This site asks a binder to cover exposed nonpolar side chains while also satisfying the charges and backbone groups around them. The target is a membrane protein from Rhodospirillales, possibly just one domain of it, and the binder is an antibody Fv. Nothing here is measured: structures and outcomes alike are predictions.

Target sequence: MQWTWDDTKDRRNRAKHGLPLSMGEVGLNDPLAISVPDPHPDGDRWISICAVGGRTVVVVHTWPDDGDREEAVGRIISVRPATSHERKRYEDGG

Starting Fv: VH: EVQLQESGPGLVKPSQSLSLTCTVTGYSITSRYMYNWLRQLPGNKLEWMGYILYNGYTRYNPSLKRRISITRDTSKNQFFLQLNSVTTEDTATYYCAREGAAYNAGPPYWGQGTSVTVSS VL: DIQMTQTTSSLSASLGDRVTISCRASQDIDNYVNWYQQKPDGTVKLLIYYTYFLFSGVPSRFSGSGSGTDYSLTISNLDQDDIATYFCQQNYRRLWTFGGGTKLEIK

Predicted complex (target, then binder):
């Protein structure tokens, strides 16, 4: 799985949340990440609660169903700090 | 098409080690996924044993932690189960499995399973 | 550990029937429930994840529901291919645990 993102969305995410979308790639490599499907008209969107350094972040991303292929590409849509409730969920996973 | 296939001895003596291989075809095990071992004990008792991630990080079921090791050889596209000091209670069908899109999507791709009997 | 209980160990039903298989968790698991089908030859497939999302290629006659501690799998219009054992699984904790299975037979 390779991760990519839109440069315009990266600039927007930095302006809105103070975080680069590239941080989402680091977060999605967290072996303890918790992911749920994000109901969306286009499908295959996910919300992942991840640890990056000492921080907990929430990454909205795609996850193609045919990600069985080595060349599968996922897209990072947004990265933001986790709320206290979301951080609690991450920690409670064990 | 993703395929996983278990292989190894079907009979192991008590106190010895059980060693199984999962051979993966159709994609690389360095792809961002969780690569699992599970077993089905008598009475339909499915038990998750542990995983190795695409980056080599492992996690094991605490009930097996002192006896289990999961490793891989990325050049052969294989990952391995070793279970030490087996007893007759380790008689089961063993499965390897790969997760879907995320950790919480469960493993949609399972091998055929391989039967292992632990007997003197 | 979170225990998953399937109190019905076997069901017998007719072709075309609608059946519901129940699963109870020992604590609230916030919809982190998957369902698996194990065919008589031992082949295992994921049917449903996160309570109600169908895995790719699974027929829409399979559906899931529930919340809190109580979850169920419904199979409509039973087909001969549905002869299998069905397992629920929680992934609320990273230590996955499974129900004891419900064997479905066609009479």

Numbering is sequential along each chain, and binder residues are marked VH or VL. The target presents I34, V36, P37 and W46 on strands, W63 and the acidic D65, D68 and E70 on a loop, and R89 and D92 on a helix. Each round mutates the incumbent, the best design so far.

## Round 1: VH 53 and VL 32

For the variant with VH L53→F and VL Y32→R, the predicted strength of binding shrinks sharply. VH L53 rests on target P31, while VL Y32 lies against target I34, V36 and R89. The variant cannot be placed reliably, so its contacts are unknown. An arginine beside target R89 may be repelled, but the bulkier phenylalanine could also be responsible.

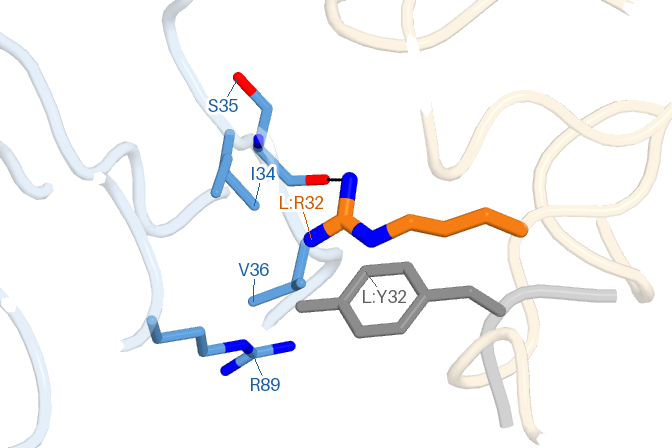
VL Y32→R near target I34, V36 and R89, with the old side chain gray, the new one orange and target residues blue. Only one of the repeated predictions is pictured each time, with dashes for its possible hydrogen bonds; the text counts only contacts that most of the models share.

## Round 2: VL 50

For the binder carrying VL Y50→I, modelled association is strongly disfavored relative to the incumbent. The tyrosine covers target V36 and P37, and the isoleucine variant finds no convincing fit. Hydrophobicity alone seems insufficient: a short, branched side chain probably cannot replace the reach and flat face of the ring.

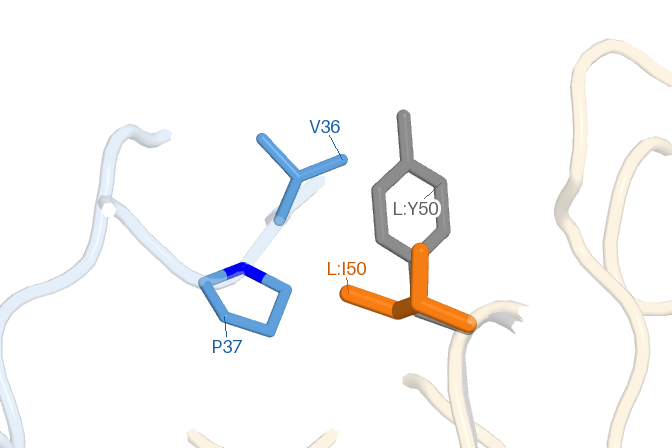
VL Y50→I overlaid on the incumbent's pose, beside target V36 and P37.

## Round 3: VH 103 and 105

The variant with VH Y103→W and VH A105→G is dropped, as it is predicted to bind far worse. VH Y103 nestles against target P31 and A33, whereas VH A105 has no stable contact. The new geometry is unresolved. The indole may be too large, or glycine may loosen CDR-H3.

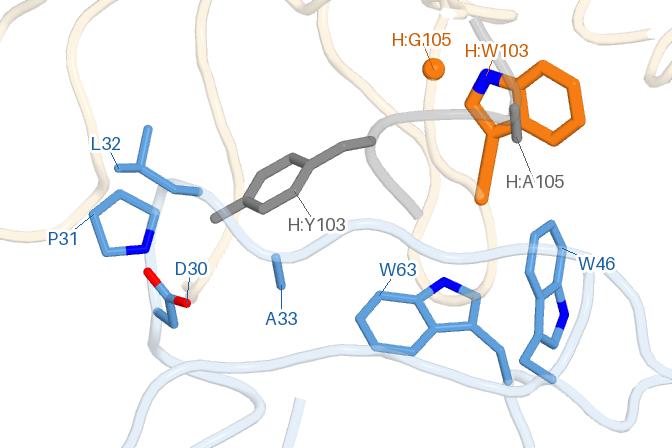
VH Y103→W and VH A105→G on the incumbent's pose, with target P31, A33, W46 and W63.

## Round 4: VH 26

Under VH G26→R, computed affinity holds about steady. Neither residue engages the target consistently, so the added charge appears to have no partner. Elsewhere, VH L53 picks up target L32, while VH R32 loses target W63 and VH N104 loses its packing and hydrogen bond with target S35. The starting design remains the incumbent.

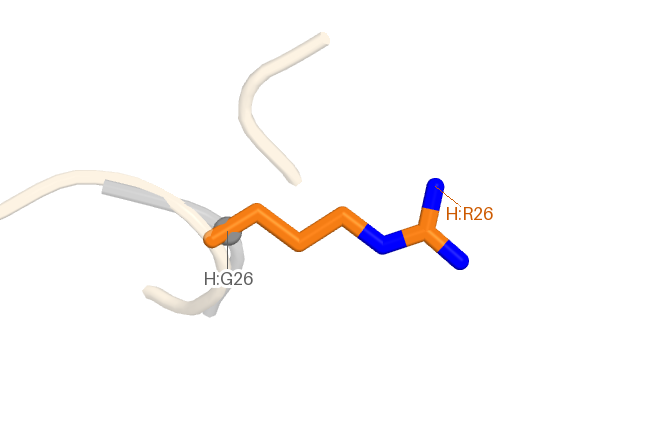
VH G26→R, with the old binder laid onto the new pose and no target residue close enough to draw.

## Round 5: VH 51 and 54

With VH Y51→H and VH Y54→L, the binder is expected to bind much more weakly than the incumbent. VH Y51 only grazes target L32, but VH Y54 hydrogen-bonds to the backbone of target N29. A leucine side chain cannot make that bond, though a double mutation with no dependable pose leaves the cause open.

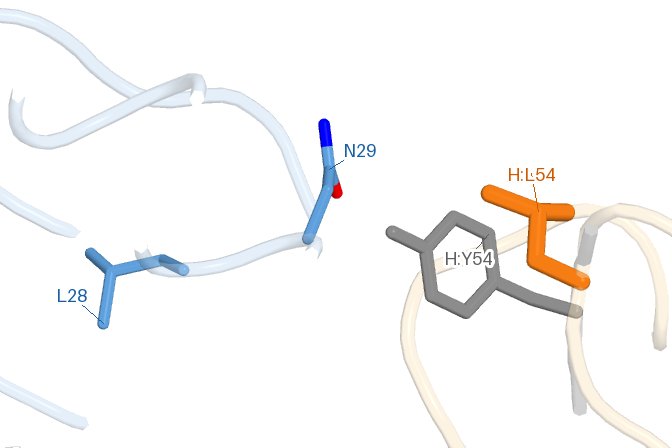
VH Y54→L superposed on the incumbent's pose, near target L28 and N29.

## Round 6: VH 32

For the VH R32→I variant, predicted binding strength falls steeply. The arginine donates a hydrogen bond to the backbone of target L28 and leans on target W63. No clear binding mode emerges with isoleucine, which suggests that this position needs length, a polar tip or both.

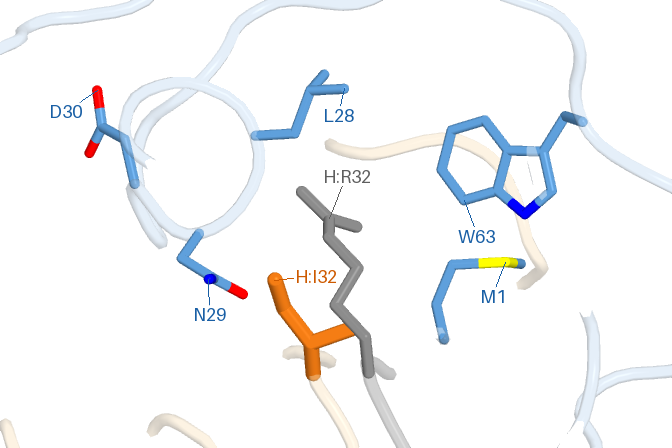
VH R32→I with target M1, L28, N29 and W63.

## Round 7: VH 32 and 33

For the binder carrying VH R32→K and VH Y33→N, computed association is heavily disfavored against the incumbent, and its placement is uncertain. Lysine keeps the charge but lacks the guanidinium that reaches target L28. Asparagine removes an aromatic ring and may be too short to keep the tyrosine's bond to the backbone of target G67. Either loss could matter.

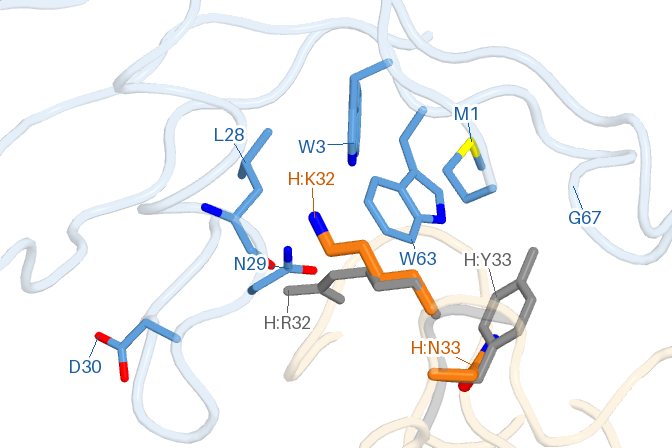
VH R32→K and VH Y33→N on the incumbent's pose, with target L28, W63 and G67.

## Round 8: VL 92

The VL Y92→G variant is discarded, with far worse predicted binding. The tyrosine lies along target R89 and hydrogen-bonds to it through its own backbone. Glycine could in principle keep that bond, yet no trustworthy complex results. The likely costs are the missing ring and a more flexible CDR-L3.

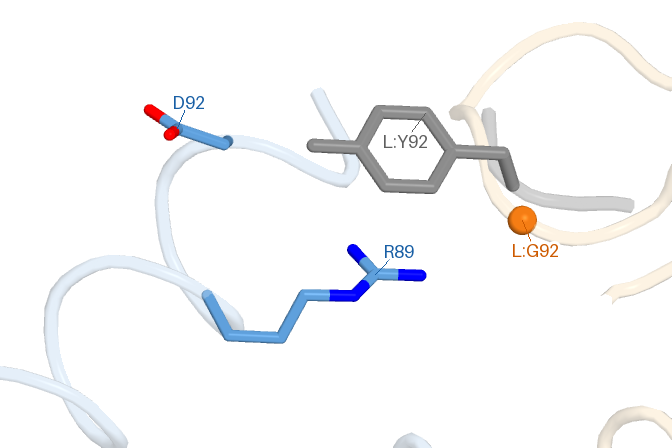
VL Y92→G overlaid on the incumbent's pose, beside target R89 and D92.

## Round 9: VH 31

Under VH S31→D, modelled affinity goes down sharply. The serine merely brushes target E70, but a light contact does not make a position free to vary. Aspartate would bring a negative charge up to the acidic loop. Repulsion is plausible, although there is no reliable pose to confirm it.

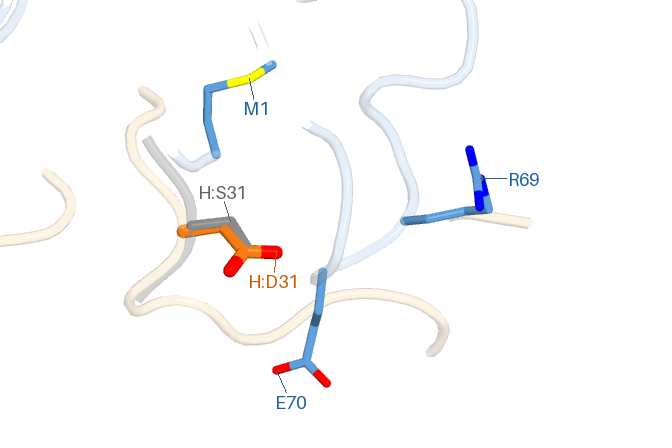
VH S31→D on the incumbent's pose, near target M1, R69 and E70.

## Round 10: VH 102 and VL 49

With VH A102→S and VL Y49→D, the binder is predicted to bind far more weakly than the incumbent. Both original residues touch target W46, and VL Y49 also covers target P37. The new contacts cannot be assigned. Both mutations put polar groups against a nonpolar patch, where shedding water would probably go unrewarded.

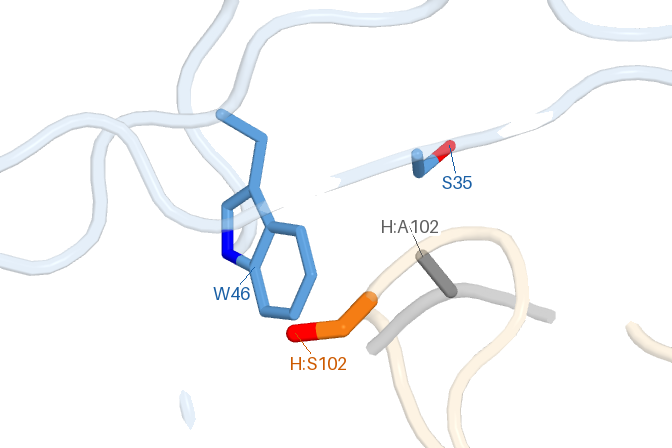
VH A102→S superposed on the incumbent's pose, with target S35 and W46.

## Round 11: VH 54 and 109

For the variant with VH Y54→W and VH Y109→L, expected binding strength shrinks greatly. Both mutations remove a hydrogen-bonding hydroxyl: VH Y54 bonds to the backbone of target N29, and VH Y109 bonds to and rests against target D68. The variant has no well-defined pose, and the effects cannot be separated. The starting design still stands.

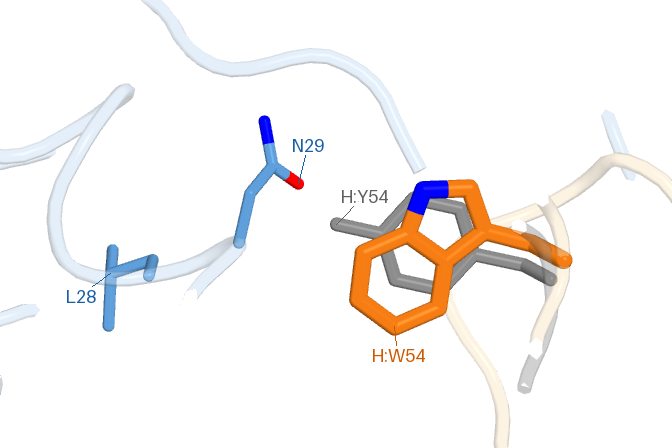
VH Y54→W on the incumbent's pose, beside target L28 and N29.

## Round 12: VH 33 and VL 93

For the binder carrying VH Y33→W and VL R93→S, predicted association is favored over the incumbent, and both mutations carry forward. VH 33 trades its bond to the backbone of target G67 for packing against target W63. VL 93 gives up its bond to the backbone of target D92 and just skims target G93. Meanwhile, VH S31 settles against target E70, and VH N104 against target I34. Contact between the tryptophans may outweigh the lost hydrogen bonds, but neither mutation is tested alone.

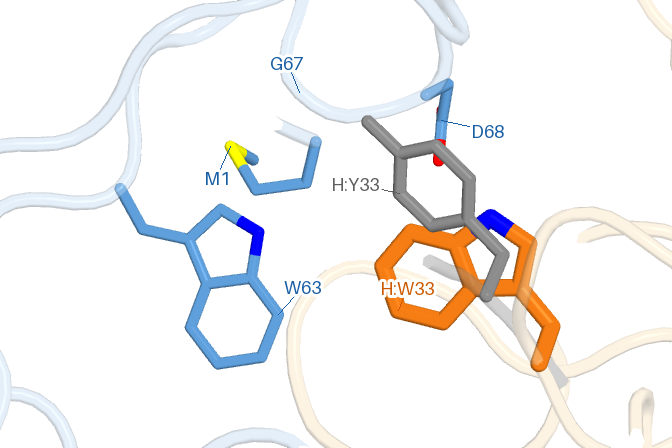
VH Y33→W with target M1, W63, G67 and D68.

## Round 13: VH 28 and 109

The variant with VH S28→R and VH Y109→W brings no real gain or loss in predicted binding. Where serine hardly reaches target E70, VH R28 lies against it, forming a salt bridge and a hydrogen bond from its own backbone. VH W109, however, loses the tyrosine's hydrogen bond and most of its contact with target D68. The effects may cancel, and neither mutation is kept.

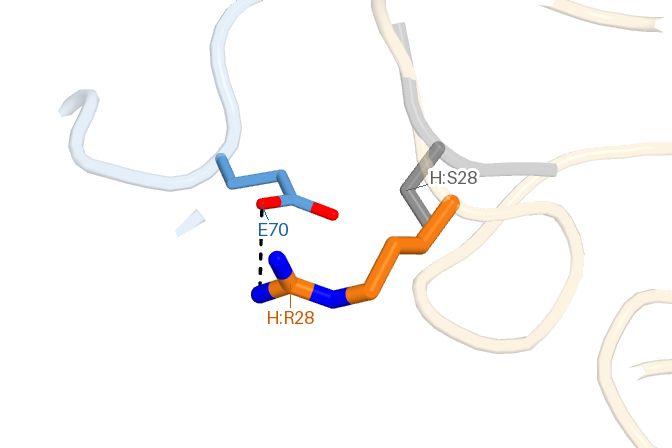
VH S28→R beside target E70.

## Round 14: VH 102

Under VH A102→P, computed affinity goes up, and the variant becomes the incumbent. Alanine meets only target W46, whereas proline fits against target S35, W46, H61 and W63. Its ring probably fills this largely aromatic recess better, and its restricted backbone may steady CDR-H3.

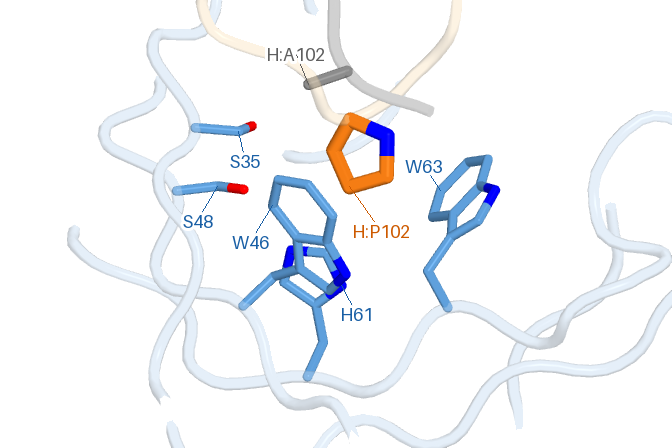
VH A102→P among target S35, W46, H61 and W63.

## Round 15: VH 34 and 101

With VH M34→N and VH A101→R, the binder is predicted to bind more strongly than the incumbent, and both are kept. VH 34 loses its faint contact with target P31 and L32. Where alanine scarcely meets target W63, VH R101 stretches along target W46, W63 and D65, bonding to the W63 backbone and forming a salt bridge with D65. VH N104 gains bonds to the backbone of target P31 and A33, while VH P102 lets go of target W63. Arginine suits aromatics bordered by an acid, though its contribution is not isolated.

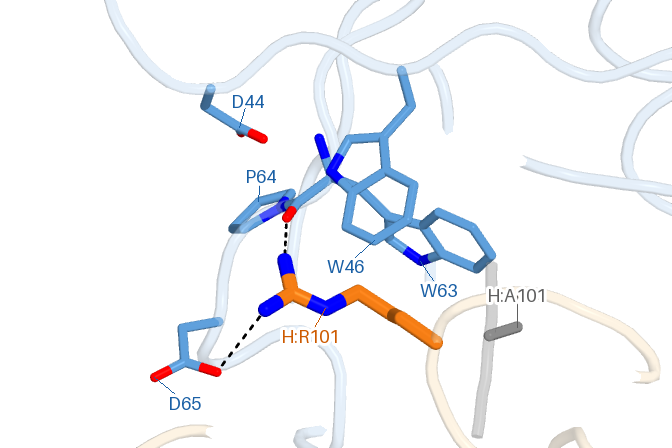
VH A101→R with target W46, W63 and D65.

## What this target wants

The best design comes from round 15 and is predicted to bind far better than the start, with a confidently modelled interface. It carries VH Y33→W, M34→N, A101→R and A102→P, together with VL R93→S.

Final Fv: VH: EVQLQESGPGLVKPSQSLSLTCTVTGYSITSRWNYNWLRQLPGNKLEWMGYILYNGYTRYNPSLKRRISITRDTSKNQFFLQLNSVTTEDTATYYCAREGRPYNAGPPYWGQGTSVTVSS VL: DIQMTQTTSSLSASLGDRVTISCRASQDIDNYVNWYQQKPDGTVKLLIYYTYFLFSGVPSRFSGSGSGTDYSLTISNLDQDDIATYFCQQNYSRLWTFGGGTKLEIK

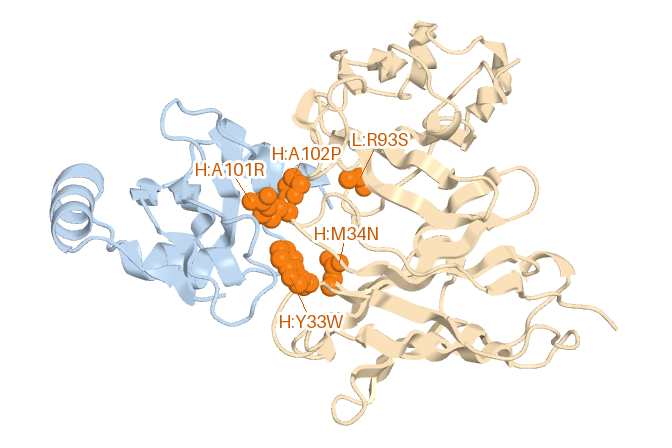
The final complex, with the target pale blue, the binder pale orange and side chains that differ from the start as orange spheres.

The predictions favor close packing around target W46 and W63. Proline at VH 102 is the cleanest evidence, while tryptophan at VH 33 and arginine at VH 101 each arrive with another mutation. They also favor keeping tyrosines at VL 32, 49 and 50 over the target's nonpolar strands, at VL 92 against target R89, and at VH 103 beside target A33.

The acidic loop is best met by cations and hydrogen-bond donors: VH R101 for target D65, VH R98 and Y109 for target D68, and VH S31 for target E70. VL R94 secures target backbone groups at L32, Y90 and G94. Arginine is also preferred at VH 32, although it ends up against target M1, so its original hydrogen bond may not be the reason.

The predictions argue against an acid at VH 31, isoleucine at VH 32, and removing the ring at VL 50 or VL 92. More tentatively, they disfavor short polar side chains against target W46 and a positive charge at VL 32, next to target R89.